Client: The target is a response regulator from Stappiaceae, possibly just one domain of it: MIKTIVMVEDDEDDCRIFHNLLVPHGDMIFNVYTCPMLRSCFGIIFEKRPDLVILDLNLPDSRGADTLHRLKNKFPRQKVLVVTGNLDSNLAETLLQIGAVDALEKSTVTQGEFRTAIAQALEEKPSHWQADSRTGVA

The starting design is this minibinder: SFGRELADLEAEVLRRGLENAEEFAREYIRKLRENGLTNEEIFRTVERFLIRRGATPEQRERARRIFERAQQ

How does it sit?

Consultant: Mainly on helices 1 and 3. From helix 1, F2, R4 and L6 rest on target T116, E123 and Q120 respectively, and E10 hydrogen-bonds to Q120. From helix 3, I51 and R52 lie against target L96, while R44, R48, R52 and R53 form salt bridges among target D102, E113 and E124. Every structure and binding outcome here is computed, not measured.

Client: Tell me what G3F/R53A does to predicted affinity for the target.

Consultant: Lowers it, leaving no reliable pose. Binder G3 grazes target A119, Q120 and E123, where a phenyl ring may not fit, and alanine cannot keep R53's salt bridge to target E124. Either could be responsible.

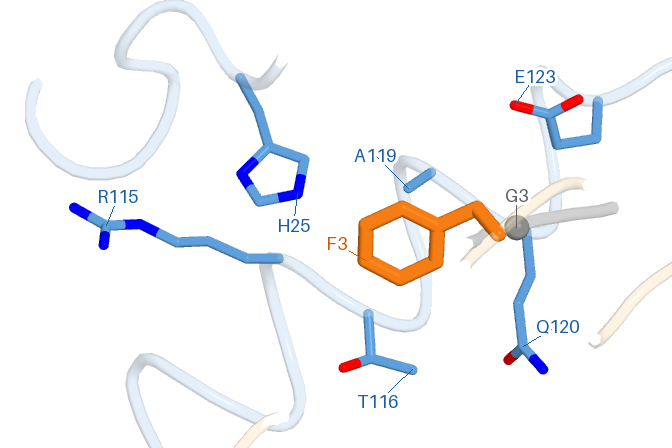
G3F near target A119, Q120 and E123, with the old side chain gray, the new one orange and target residues blue. Dashes in these pictures mark polar contacts in a single prediction; the description keeps to bonds found in a majority of the models.

Client: Say whether R44V/R52Y raises predicted binding.

Consultant: It doesn't; it lowers it sharply, and the placement becomes uncertain. R44 pairs with target E113, while R52 touches target L96, hydrogen-bonds to the V101 backbone and pairs with E124. Losing both positive charges probably suits this acidic surface poorly.

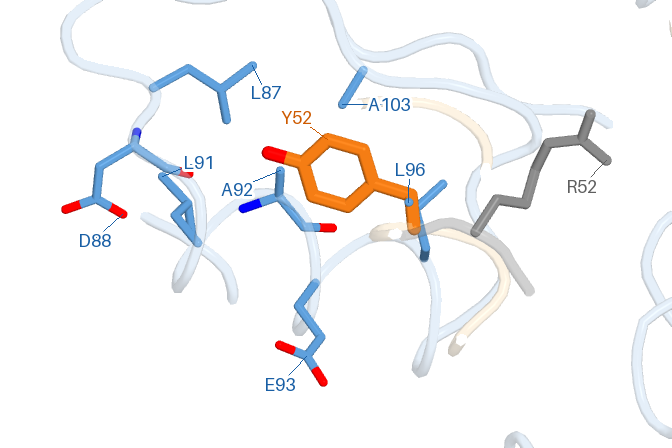
R52Y overlaid on the earlier pose, near target A92, E93 and L96.

Client: Is I51L/R53Y predicted to improve on the running best?

Consultant: Yes, an improvement, so it becomes the running best. Leucine keeps I51's contacts with target E93 and L96 and adds A92, perhaps because its different branching fits that helix better. Y53 makes no lasting contact. The binder shifts: R44 now packs against target E113, E41 escapes that residue's like charge, and R52 loses its bonds to V101 and E124. Both bridges to E124 thus appear dispensable, though neither mutation can be credited alone.

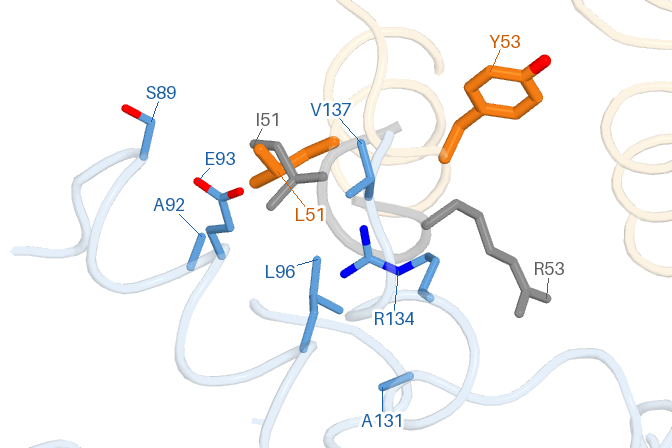
I51L/R53Y with target A92, E93 and L96.

Client: Classify the predicted effect of R44Q/R48H on binding as increased, decreased or unchanged.

Consultant: Decreased greatly, with no dependable docking. R44 bridges to target E113; R48 bridges to both D102 and E113 and lies on L104. Glutamine is neutral and histidine shorter and mostly uncharged, so that network probably dissolves.

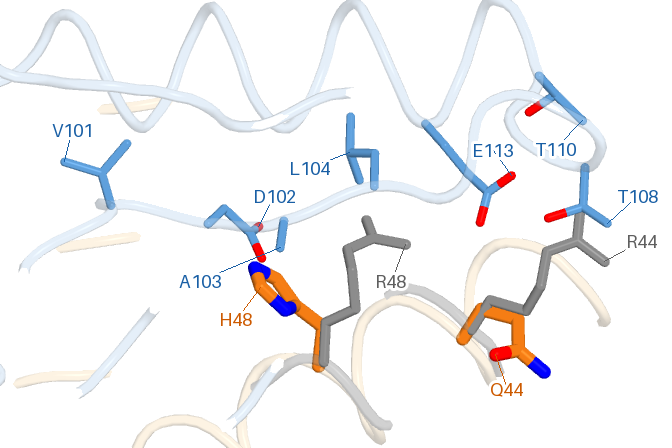
R44Q/R48H overlaid on the earlier pose, near target D102, L104 and E113.

Client: What does E41K/R44Y do to predicted affinity?

Consultant: Lowers it steeply, and no clear pose emerges. Lysine might seem a good neighbor for target E113, but it replaces E41, which hydrogen-bonds to target T110 and packs against T110 and E113. Tyrosine also removes R44's salt bridge, so the causes are entangled.

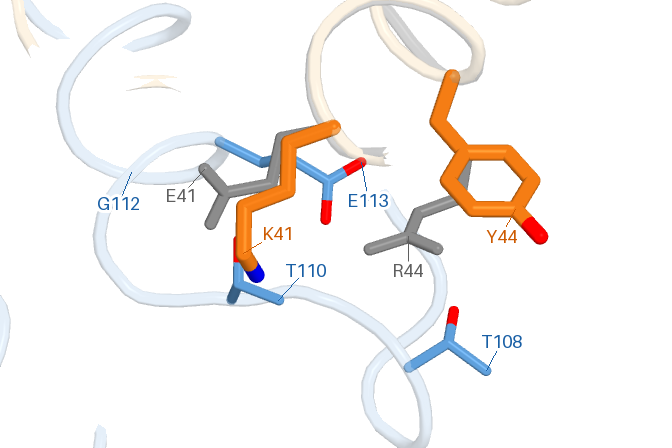
E41K/R44Y overlaid on the earlier pose, near target T110 and E113.

Client: Does G3S/L32Y raise predicted binding?

Consultant: It doesn't; it lowers it substantially, and the fit becomes doubtful. G3 only brushes the target, as does L32 at target T116. Both side chains grow, so crowding is possible, but such faint contacts don't settle the cause.

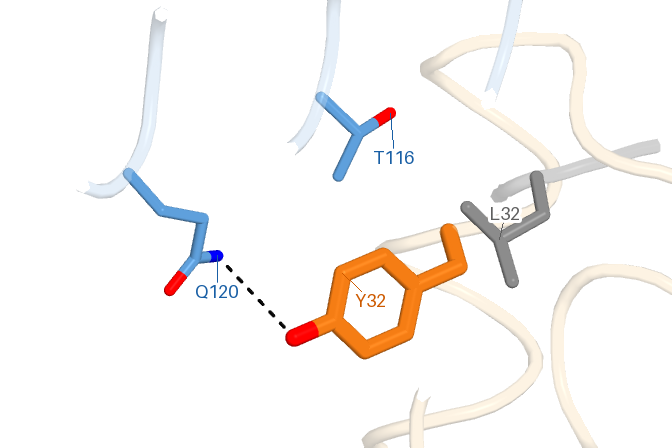
L32Y near target T116 and Q120.

Client: Is the L32F/E41R variant expected to beat the running best?

Consultant: No, a large step backward, without a trustworthy pose. Position 32 again gains a ring near target T116, and position 41 again trades its hydrogen-bonding carboxylate by target T110 for a positive charge. Either recurring change could be harmful.

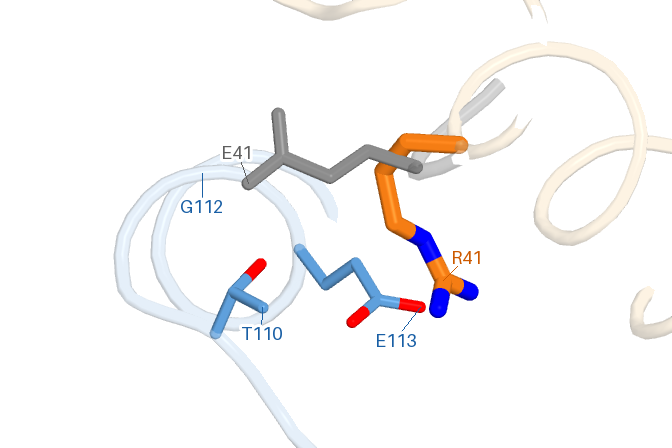
E41R overlaid on the earlier pose, near target T110, G112 and E113.

Client: How would you classify the modelled effect of L14N/R48Y on binding?

Consultant: Strongly decreased, with the binder's position unresolved. Tyrosine cannot reproduce R48's salt bridges to target D102 and E113. L14 has no stable target contact at this stage, although a polar asparagine could weaken its helix.

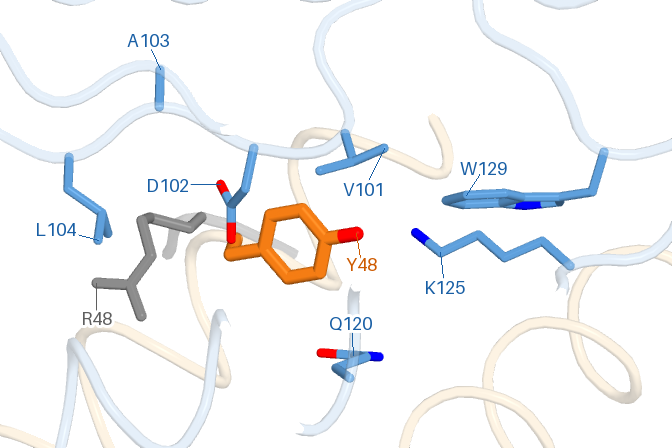
R48Y overlaid on the earlier pose, near target D102 and L104.

Client: Tell me what S1N/G3F does to expected affinity.

Consultant: Lowers it a great deal, and the docking is unreliable. S1 hydrogen-bonds to target E123, a geometry asparagine may not match. Both designs containing G3F lose ground, which fits a shortage of room beside target A119 and Q120 without proving it.

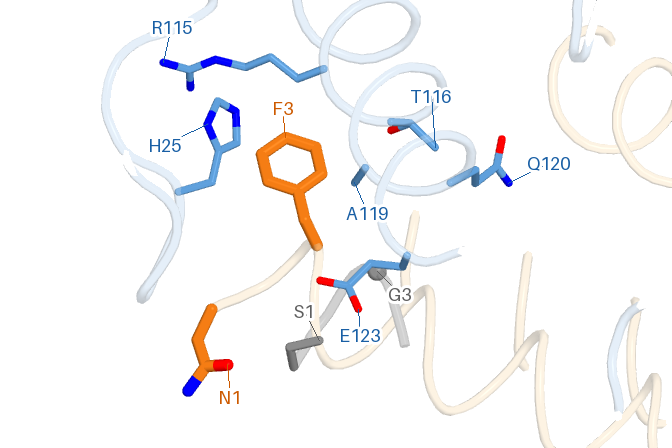
S1N/G3F near target A119, Q120 and E123.

Client: Say whether Y28S/R44E raises computed binding.

Consultant: It doesn't; it lowers it drastically, with no settled arrangement. Y28 scarcely reaches target Q120, though it may support the binder's fold. Glutamate at 44 would repel target E113, which arginine attracts. Valine, glutamine, tyrosine and glutamate there all remove the positive charge and all fare badly, albeit always alongside another mutation.

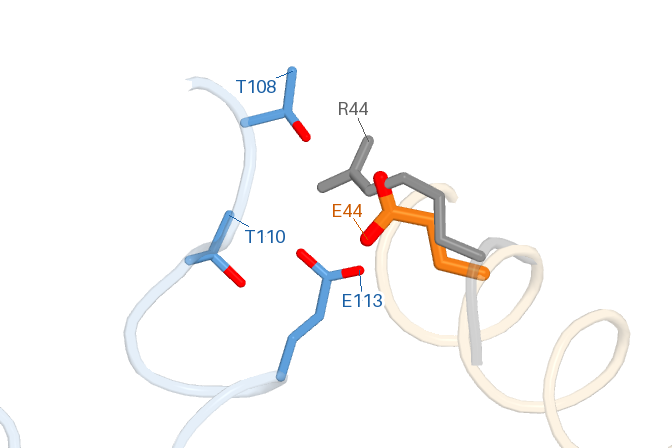
R44E overlaid on the earlier pose, near target T108, T110 and E113.

Client: Is L6S/L37H a predicted improvement on the running best?

Consultant: No, a big step backward, and its placement is unclear. L6 rests on target Q120, and loop residue L37 skims target G112 and T116. More polar replacements probably give up useful nonpolar cover along that target helix.

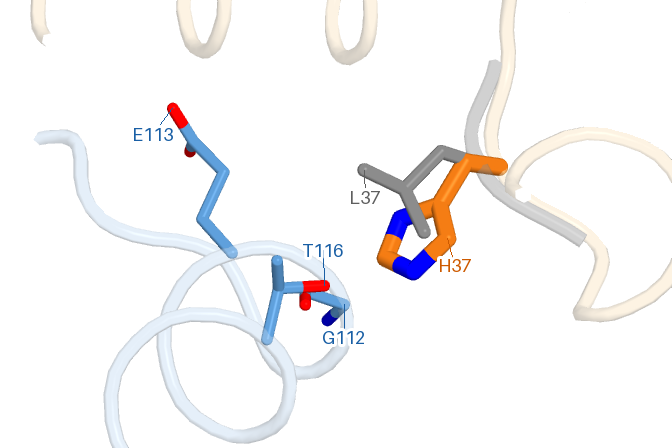
L37H overlaid on the earlier pose, near target G112, E113 and T116.

Client: Classify the predicted effect of F2V/R4L on binding.

Consultant: Decreased heavily, with no convincing pose. F2 lies on target T116 and R4 along target E123. Valine offers less surface than phenylalanine, and leucine lacks arginine's reach and complementary charge, so helix 1 may lose its hold.

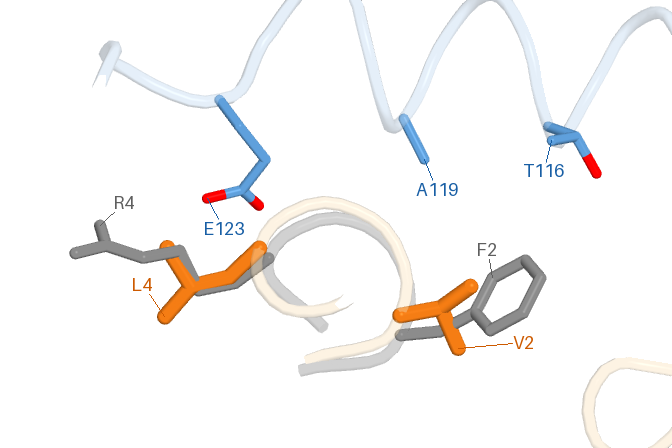
F2V/R4L near target T116, A119 and E123.

Client: What does N35E/Q71M do to modelled affinity?

Consultant: Raises it, and both mutations join the running best. N35, in helix 2, has no regular target contact, whereas the longer glutamate hydrogen-bonds to target H25. Position 71, in helix 4, has no consistent contact before or after. The new bond is the likelier explanation, but it isn't isolated.

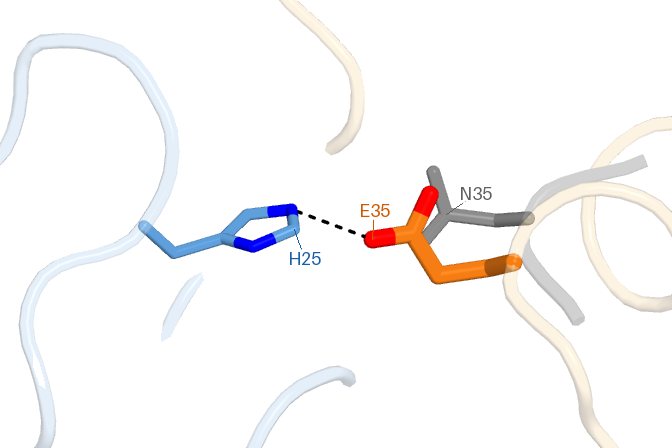
N35E with target H25.

Client: Does L37N/R52A raise predicted binding?

Consultant: It doesn't; it lowers it severely, and the pose is no longer dependable. In the running best, L37 sits against target G112, while R52 packs on target L96 and D102 and forms a salt bridge with D102. Alanine has neither the length nor the charge for that, and asparagine is a poor substitute for leucine's nonpolar surface.

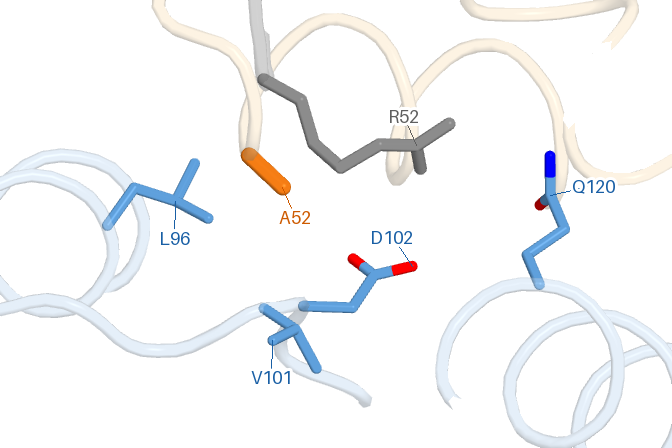
R52A overlaid on the earlier pose, near target L96, V101 and D102.

Client: Is A7V/L18F predicted to improve on the running best?

Consultant: Yes, a large improvement, and it takes over as the running best. A7 hardly meets target Q120, while valine packs against both Q120 and E123, plausibly filling a small gap. Loop position 18 makes no steady contact as leucine or phenylalanine, though an indirect contribution remains possible.

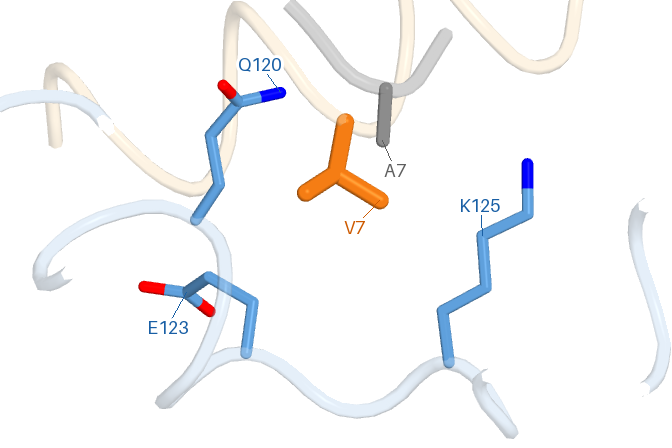
A7V with target Q120, E123 and K125.

Client: Classify the expected effect of A21P/E23A on binding.

Consultant: Decreased, so the running best stands. Neither helix 2 position holds a target contact before or after, so the contacts don't explain it. Proline might disturb the helix.

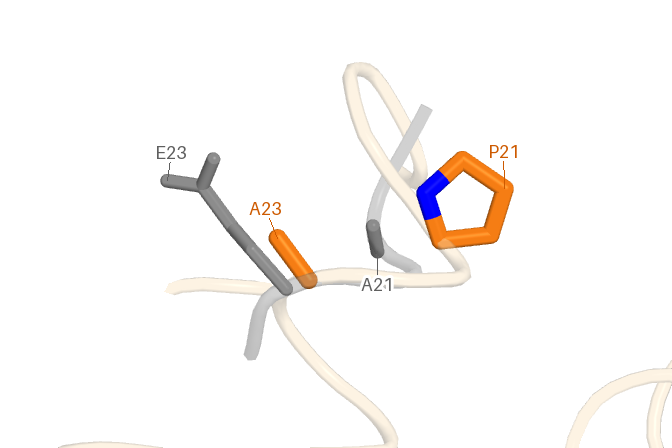
A21P/E23A, with the old binder overlaid on the new pose and no target residue close enough to draw.

Client: Tell me what L14A/T38S does to predicted affinity.

Consultant: Lowers it considerably. In the running best, L14 packs against target W129, and the shorter alanine loses that contact. The binder shifts, and L51 loses target A92. Position 38 has no lasting contact either way, making the lost leucine the more probable cause.

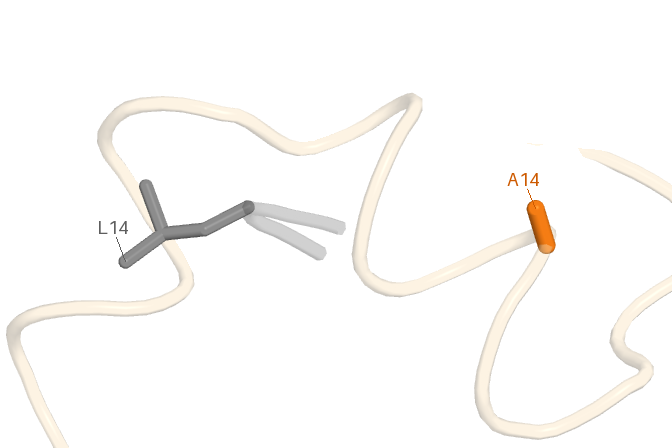
L14A, with the old binder overlaid on the new pose and no target residue close enough to draw.

Client: Which design is best overall?

Consultant: The one carrying A7V/L18F/N35E/I51L/R53Y/Q71M, predicted to bind far better than the start, with a confidently modelled interface: SFGRELVDLEAEVLRRGFENAEEFAREYIRKLREEGLTNEEIFRTVERFLLRYGATPEQRERARRIFERAMQ

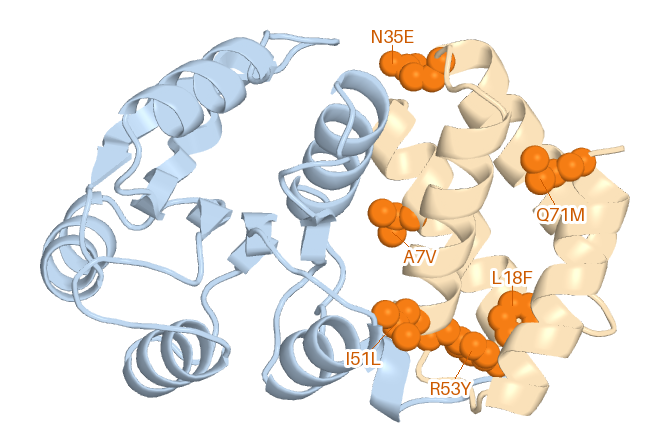
The final complex, with the target pale blue, the binder pale orange and side chains differing from the start as orange spheres.

Client: What does this target want from a binder?

Consultant: The predictions favor long, positive side chains on helix 3: R44, R48 and R52 facing target D102 and E113. Nearby, E41 hydrogen-bonds to target T110, L51 covers target A92, E93 and L96, and helix 4's R60 pairs with E93.

On helix 1, they favor nonpolar packing: F2 on target T116 and A119, L6 and V7 around Q120, and L14 on W129, with S1 and R4 engaging E123 and E10 bonding to Q120. L37 suits target G112. E35 accompanies a gain, although its bond to target H25 is not a steady feature of the final model.

They disfavor replacing those helix 3 arginines, reversing the charge at 41, enlarging 3 or 32, and making the nonpolar contact residues smaller or more polar. Because the mutations come in pairs, each single-position preference remains an inference.